Designing a minibinder for a Bacillales eL8/eL30/eS12/Gadd45 domain protein

The target is a Bacillales protein containing a ribosomal protein eL8/eL30/eS12/Gadd45 domain. The site spans helices, loops and a little strand, mixing charged side chains with exposed aromatic rings. The binder is a helical protein of 92 residues. All structures and binding effects here are computed, not measured.

Target sequence: MDKLYQLLGLAARAGKLVSGEEQVLRAIRSGRAFLVLISQDAAKNAAKKIADKCTYYQVPLSQAGSRRQLGRAVGKGERVVVAVVDPGFSRLMRNRIRVTDGGD

Starting binder: SADEEEIIRKNIRLNRRAARHFLRASERKGSQFLADKAKESLEALIKVIEEGRNNPEALIENLFSLPEKYGKILEELLGDEEMLELAEEDEQ

Predicted complex (target, then binder):
């Protein structure tokens, strides 16, 4: 998680993130999104809408802590959902998620 | 660049997929409107590729606009459940 949040901060400073439900849905639909991160405390309906679109458009989706943690990682206020709009950052982050989610 | 090539390939794939799903939906529903959208979306993709042949920045910008338009139309006409069904059929 700490390394993932560091990468999010770097991607944010490089202009490689979009955030907010509408912008993230637009990025998923348009093919800009290479990874979507959603807070564990996202509203159920919003989470389902994002998940269904990620499934259809074949965009990896992962949970990434609370909206406060996600917002802090990107250097802003609370963020419920963000999309990574860069293939390179996406690959780096997905590698860290895999290691982190492996638990051991 | 390698990242630009990946973006271009992904977006071409998404646009072809949208056209395929319009066509399959048209066959299921007997809808000429959906069949016309299949043809329209594919022709738009071909035109964008042709017009962007020597300008990858313009190609990328135009490629992003096609799936936003046609994906949204598909979502409005079919809904999430039917779209997920079509996506599952692609993997079989």
């Amino acid at each position: 998680m700490d390394k993932l949040y560091q990468l999010l901060g770097l991607a944010a400073r490089a202009g490689k993130l979009v955030s907010g439900e509408e912008q993230v849905l637009r990025a998923i639909r348009s093919g800009r999104a290479f990874l979507v991160l959603i807070s564990q405390d996202a509203a159920k309906n919003a989470a389902k809408k994002i998940a269904d679109k990620c499934t259809y458009y074949q965009v990896p989706l992962s949970q990434a802590g609370s909206r406060r943690q996600l917002g802090r990682a990107v250097g802003k206020g609370e963020r419920v959902v963000v999309a990574v709009v860069d293939p390179g950052f996406s690959r780096l982050m997905r590698n860290r998620i895999r290691v982190t989610d492996g638990g051991d | 660049s390698a990242d630009e090539e990946e973006i271009i390939r992904k977006n071409i794939r998404l646009n072809r997929r949208a056209a395929r799903h319009f066509l399959r939906a048209s066959e299921r529903k007997g809808s000429q409107f959906l069949a016309d959208k299949a043809k329209e979306s594919l022709e738009a993709l071909i035109k964008v590729i042709e017009e962007g042949r020597n300008n990858p920045e313009a190609l990328i910008e135009n490629l992003f606009s096609l799936p936003e338009k046609y994906g949204k139309i598909l979502e409005e006409l079919l809904g999430d459940e039917e779209m997920l069904e079509l996506a599952e059929e692609d993997e079989q």

In the starting model, the binder's first helix runs past target P87, F34 and Y56. Its third faces target R26 through R32, and its fourth lies against target D52 through Y56. Every change is made in the binder, on the best design so far.

Q: Is the R17→L/H21→W/E68→A mutant predicted to bind more tightly than the starting design?

A: No, predicted binding is far weaker. Binder R17 hydrogen-bonds to the backbone of target Y56, H21 also hydrogen-bonds to that tyrosine, and E68 pairs with target R29. The replacements probably cannot keep these polar links, though the mutant has no reliable pose to inspect.

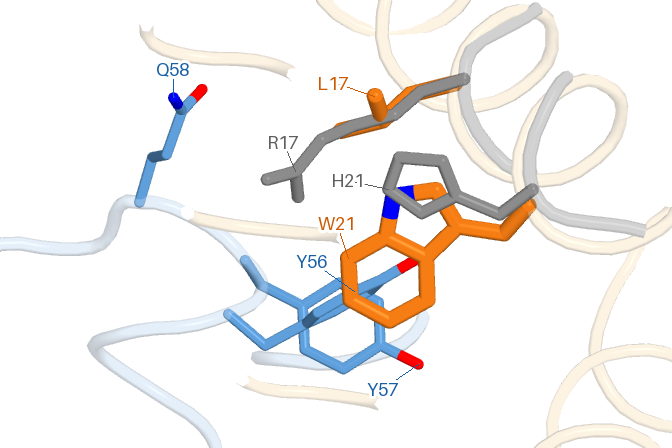
R17→L/H21→W overlaid on the earlier pose near target Y56 and Y57, with old side chains gray, new ones orange and target residues blue. Throughout, dashed lines are the polar contacts of just the one model drawn; the text goes by what most predictions agree on, which may be fewer bonds.

Q: Is E68→R/D80→L/M83→Q a predicted upgrade?

A: No, a large downgrade, with no dependable placement on the target. The changes remove acids paired with target R29 and K53, and a methionine resting on target Y56. An arginine facing R29 might be repelled, but no single change can be blamed.

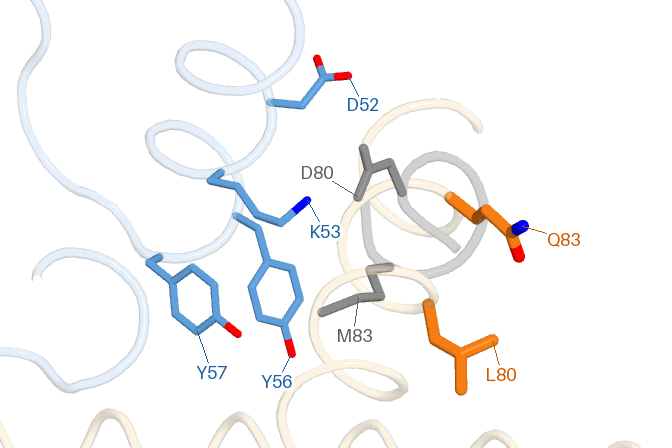
D80→L/M83→Q overlaid on the earlier pose near target D52, K53 and Y56.

Q: Does N11→L disrupt the modelled association?

A: Yes, severely. Binder N11 only grazes target S30 and G31, yet the mutant finds no convincing pose. Perhaps the exposed backbone of this turn suits an amide better than a branched hydrocarbon.

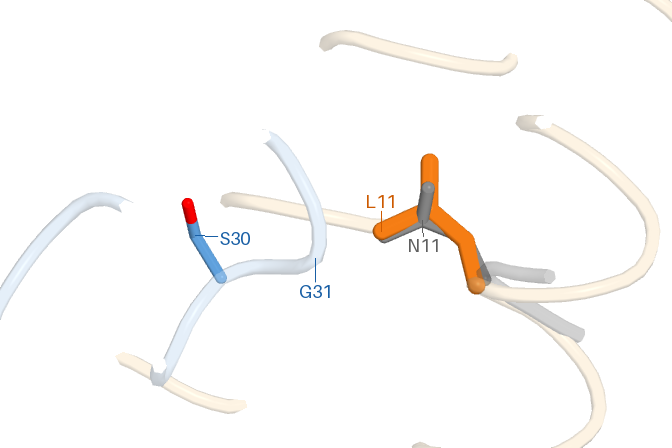
N11→L overlaid on the earlier pose near target S30 and G31.

Q: Does K72→W strengthen the binder's predicted hold?

A: No, it gets much weaker, and the placement becomes uncertain. Binder K72, on the third helix, merely brushes target R29. A bulky ring may not fit there, but so faint a contact does not explain the loss.

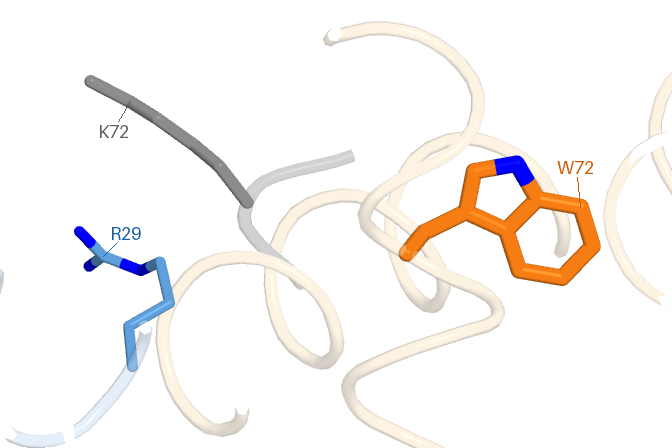
K72→W overlaid on the earlier pose near target R29.

Q: Is D80→K likely to hurt the interaction?

A: No, it probably stays the same. Binder D80 pairs with target K53 but lies beside the like-charged D52. Lysine gives up both contacts and meets another like charge, target K48. The aspartate's attraction and repulsion may roughly cancel. D80 stays.

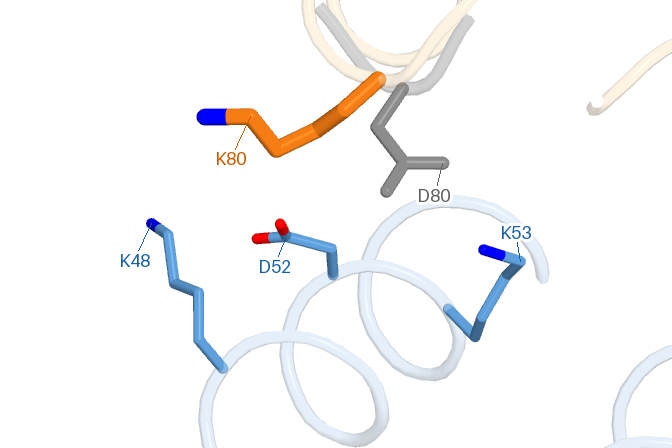
D80→K with target K48, D52 and K53.

Q: Should K10→Y/K72→S/E75→G bind more tightly than the best design so far?

A: No, predicted binding is much weaker, with no trustworthy pose. Binder K10 lies against target G31 and F34 and hydrogen-bonds to the backbone of A33, while E75 bonds to target R29 and Y57. Losing either could matter, and glycine may also loosen the helix.

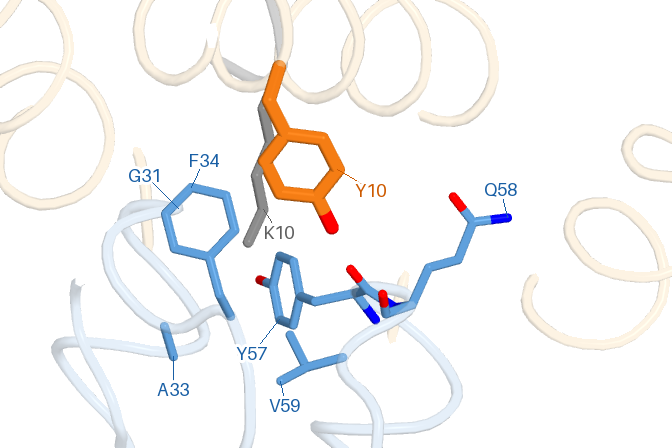
K10→Y overlaid on the earlier pose near target G31, A33 and F34.

Q: Is H21→R/D80→E an upgrade in the model?

A: No, a steep downgrade that leaves the pose unresolved. Since position 80 tolerates even a charge reversal, suspicion falls on losing binder H21's contact with target Y56, although that change is not tested alone.

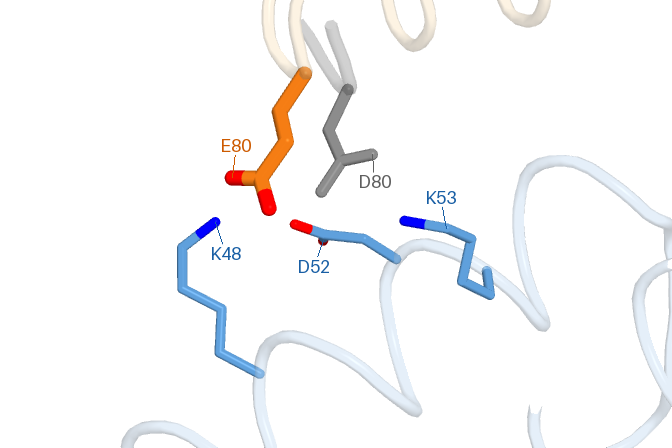
D80→E overlaid on the earlier pose near target K48, D52 and K53.

Q: Is E6→A/L84→Y expected to disrupt association?

A: Yes, it is plainly weakened. Binder E6 rests on target F34 and P87 and pairs with R91, whereas alanine makes no lasting contact. Binder L84 fits against target D52, T55 and Y56, whereas tyrosine keeps only T55. Both ends of the interface lose something.

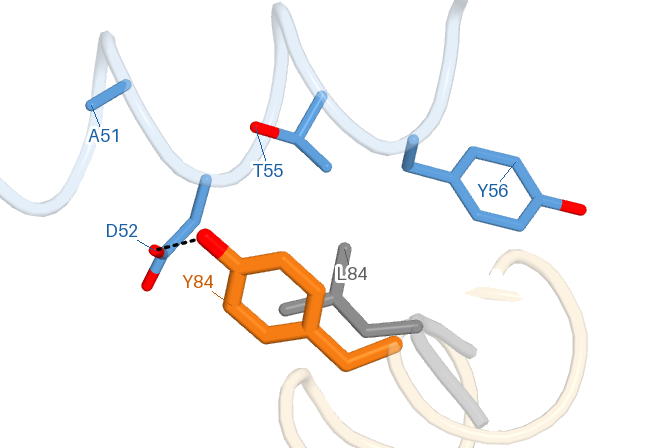
L84→Y with target D52, T55 and Y56.

Q: Does K10→R/E75→I strengthen predicted binding?

A: No, it gets far weaker, and no clear pose emerges. Arginine keeps binder K10's charge but has a broader tip to fit by target A33. Isoleucine cannot reproduce E75's bonds to target R29 and Y57. Either could be responsible.

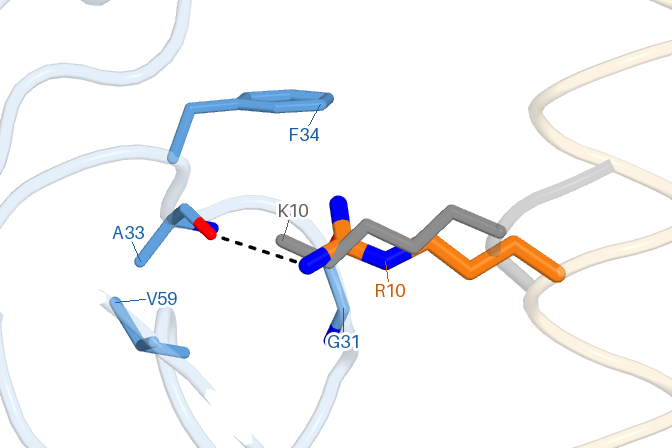
K10→R overlaid on the earlier pose near target G31, A33 and F34.

Q: Would we expect E4→Q/L14→I to hurt the interaction?

A: No, it should help. Binder L14 only skims target G31 and Y57, while isoleucine settles against Y57. Neither residue at position 4 keeps contact with the target. Elsewhere, binder N11 gains a hydrogen bond to the backbone of target S30, and K72 leans on target R29. The credit cannot be divided, and both changes carry forward.

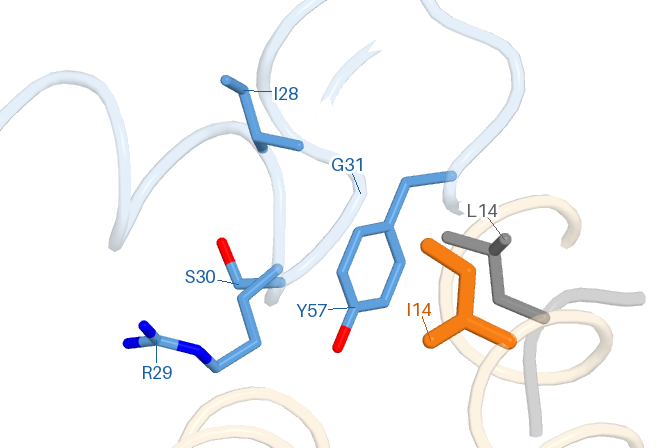
L14→I with target S30, G31 and Y57.

Q: Is P67→G/E68→D/L74→Q predicted to bind more tightly than the best design so far?

A: Yes, it is. On the third helix, glycine gives up most of proline's contact with target R29 and S30. Aspartate forms salt bridges with target R26 and R29, where glutamate had been just grazing R26. Glutamine hydrogen-bonds to target Y56, which leucine scarcely reached. Binder E61 also pairs with target R32, and N11 switches its hydrogen bond to the backbone of target G31. All three changes are kept.

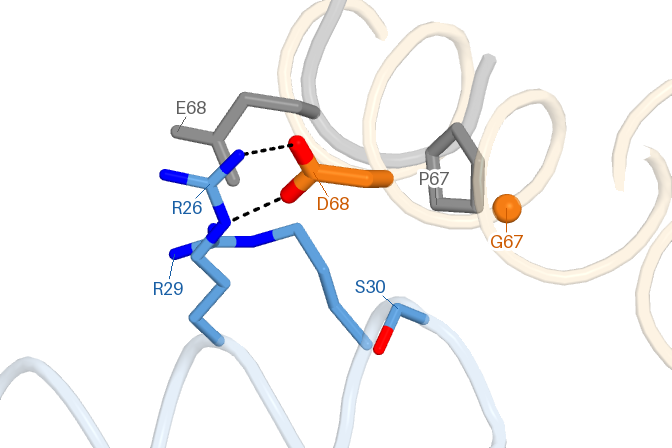
E68→D/P67→G with target R26, R29 and S30.

Q: Is A18→G a predicted upgrade?

A: No, more of a sidegrade. Binder A18, on the first helix, has no lasting target contact, and glycine only just reaches target Y56. The methyl group seems to matter little, and A18 stays.

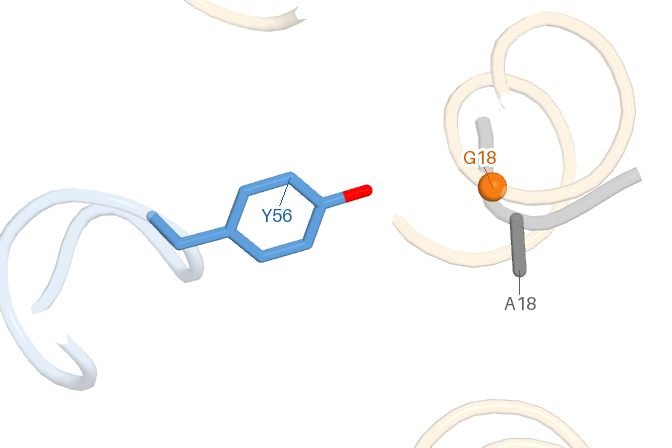
A18→G with target Y56.

Q: Does D68→E disrupt association in the model?

A: No, it is essentially unaffected. The longer acid loses the salt bridge with target R26 but still lies against it and pairs with R29. Either acid seems to serve, so aspartate alone is unlikely to explain the earlier gain. D68 stays.

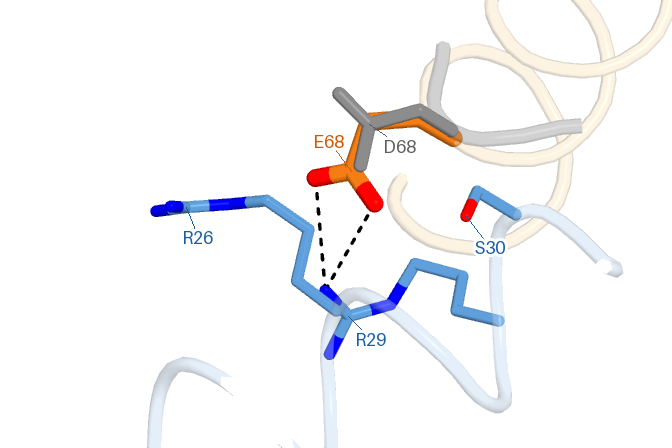
D68→E with target R26, R29 and S30.

Q: Does F64→N/D68→M/M83→V strengthen the predicted hold?

A: No, it gets much weaker, and the binder shifts. Binder F64 had covered target G31 and R32, D68 had paired with target R26 and R29, and M83 had rested on target Y56. Now N64 hydrogen-bonds to target R13, M68 grazes that same arginine, and V83 has no steady partner. Losing these supports together may let the binder slide.

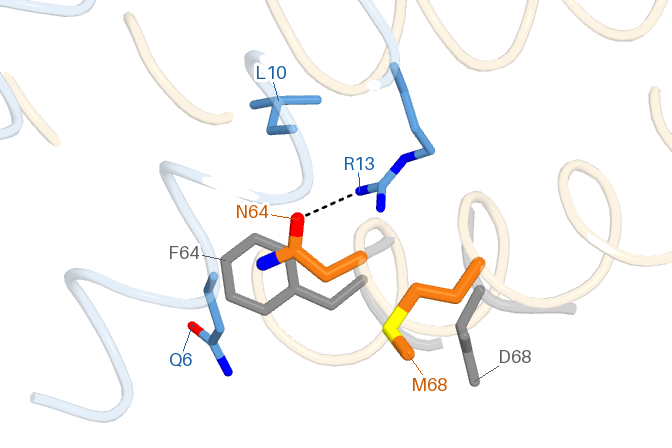
F64→N/D68→M near target Q6, L10 and R13, with the old binder overlaid on the new pose.

Q: Is G67→L/G71→D likely to harm the interaction?

A: Yes, probably a great deal. Both glycines touch the target only lightly. Leucine now presses on target R29 and S30, and aspartate bonds to target R29 and Y57. But binder K10, E61 and D68 lose contacts with target G31, R32 and R26, respectively. The added bulk may prop the helix away, so new contacts need not mean a better fit.

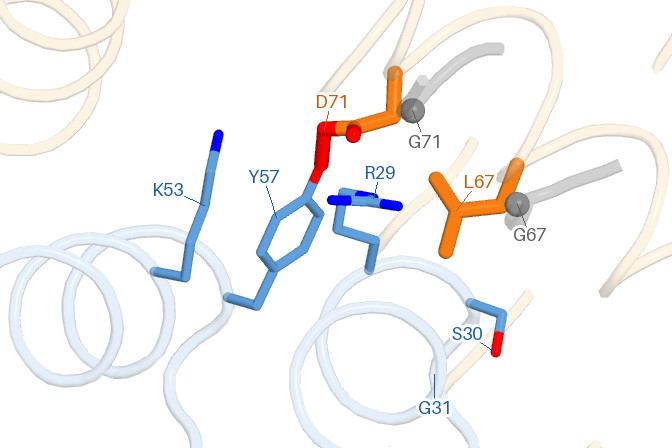
G71→D/G67→L with target R29, S30 and Y57.

Q: Should I14→L bind more tightly than the best design so far?

A: Yes, predicted binding is tighter. Restoring leucine trades firm contact with target Y57 for light touches on target G31, Y57 and Q58. The contacts do not explain the gain, though leucine generally suits a helix better than isoleucine. L14 carries forward.

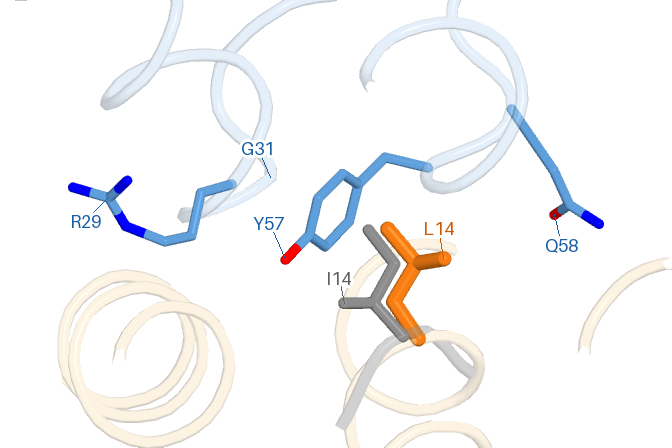
I14→L with target G31, Y57 and Q58.

Q: Is M83→E an upgrade in the model?

A: No, a sidegrade. Glutamate still rests on target Y56 and adds a salt bridge with target K53, but binder E75 loses its bonds to target R29 and Y57. Gain and loss may offset each other, and M83 stays.

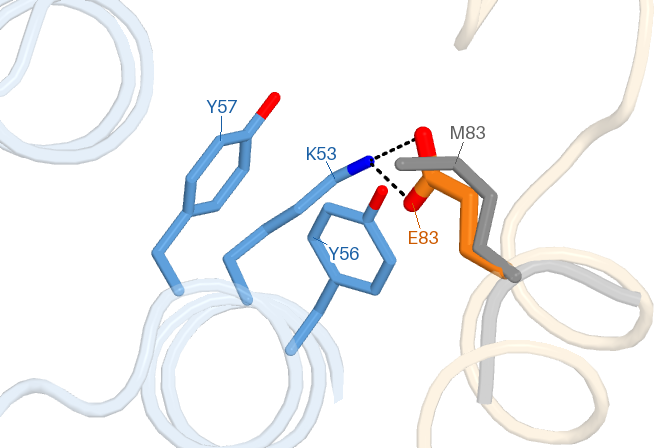
M83→E with target K53, Y56 and Y57.

Q: Is D3→L/D68→E predicted to disrupt association?

A: No, it is about the same. Leucine keeps binder D3's contact with target P87 and removes a like charge near target D86, while glutamate preserves the pairing with target R29. Relieving that repulsion brings no evident benefit here, and neither change is kept.

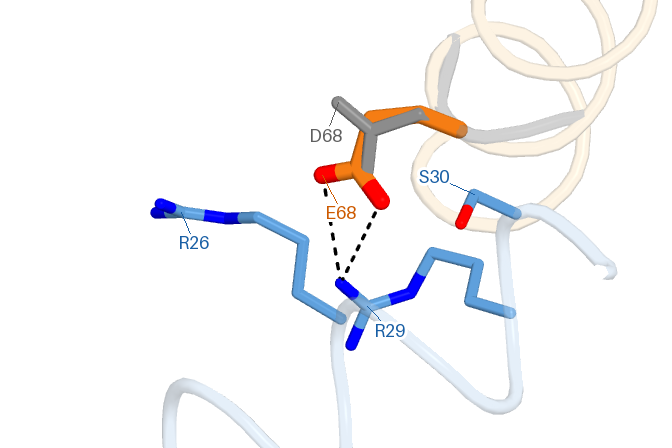
D68→E with target R26, R29 and S30.

The best design overall carries E4→Q/P67→G/E68→D/L74→Q, with L14 restored. It is predicted to bind far better than the start, with a confidently modelled interface.

Final binder: SADQEEIIRKNIRLNRRAARHFLRASERKGSQFLADKAKESLEALIKVIEEGRNNPEALIENLFSLGDKYGKIQEELLGDEEMLELAEEDEQ

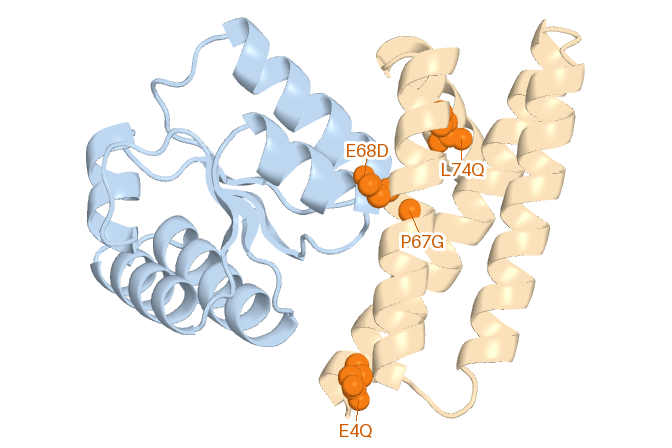
The final complex, with the target pale blue, the binder pale orange and side chains that differ from the start as orange spheres.

What does this target want? The predictions favor surrounding target Y56 with hydrogen-bonding partners, binder R17, H21 and Q74, and with nonpolar packing from M83, L84 and A87, although glutamate also serves at 83. They favor acids facing the target's arginines: binder E61 by R32, and E75 plus either acid at 68 by R29. Along the target's G31 to F34 stretch, they favor binder K10 and N11 bonding to the backbone, F64 covering G31 and R32, and E6 and I7 lying on F34 and P87. In the later design, leucine is preferred to isoleucine at binder position 14.

The predictions argue against leucine at binder position 11, tryptophan at 72, and enlarging 67 and 71 together. They also discourage stripping several polar contacts at once, while positions 3, 18 and 80 appear more forgiving. Many changes are tested only in groups, so the overall pattern is firmer than the role of any one residue.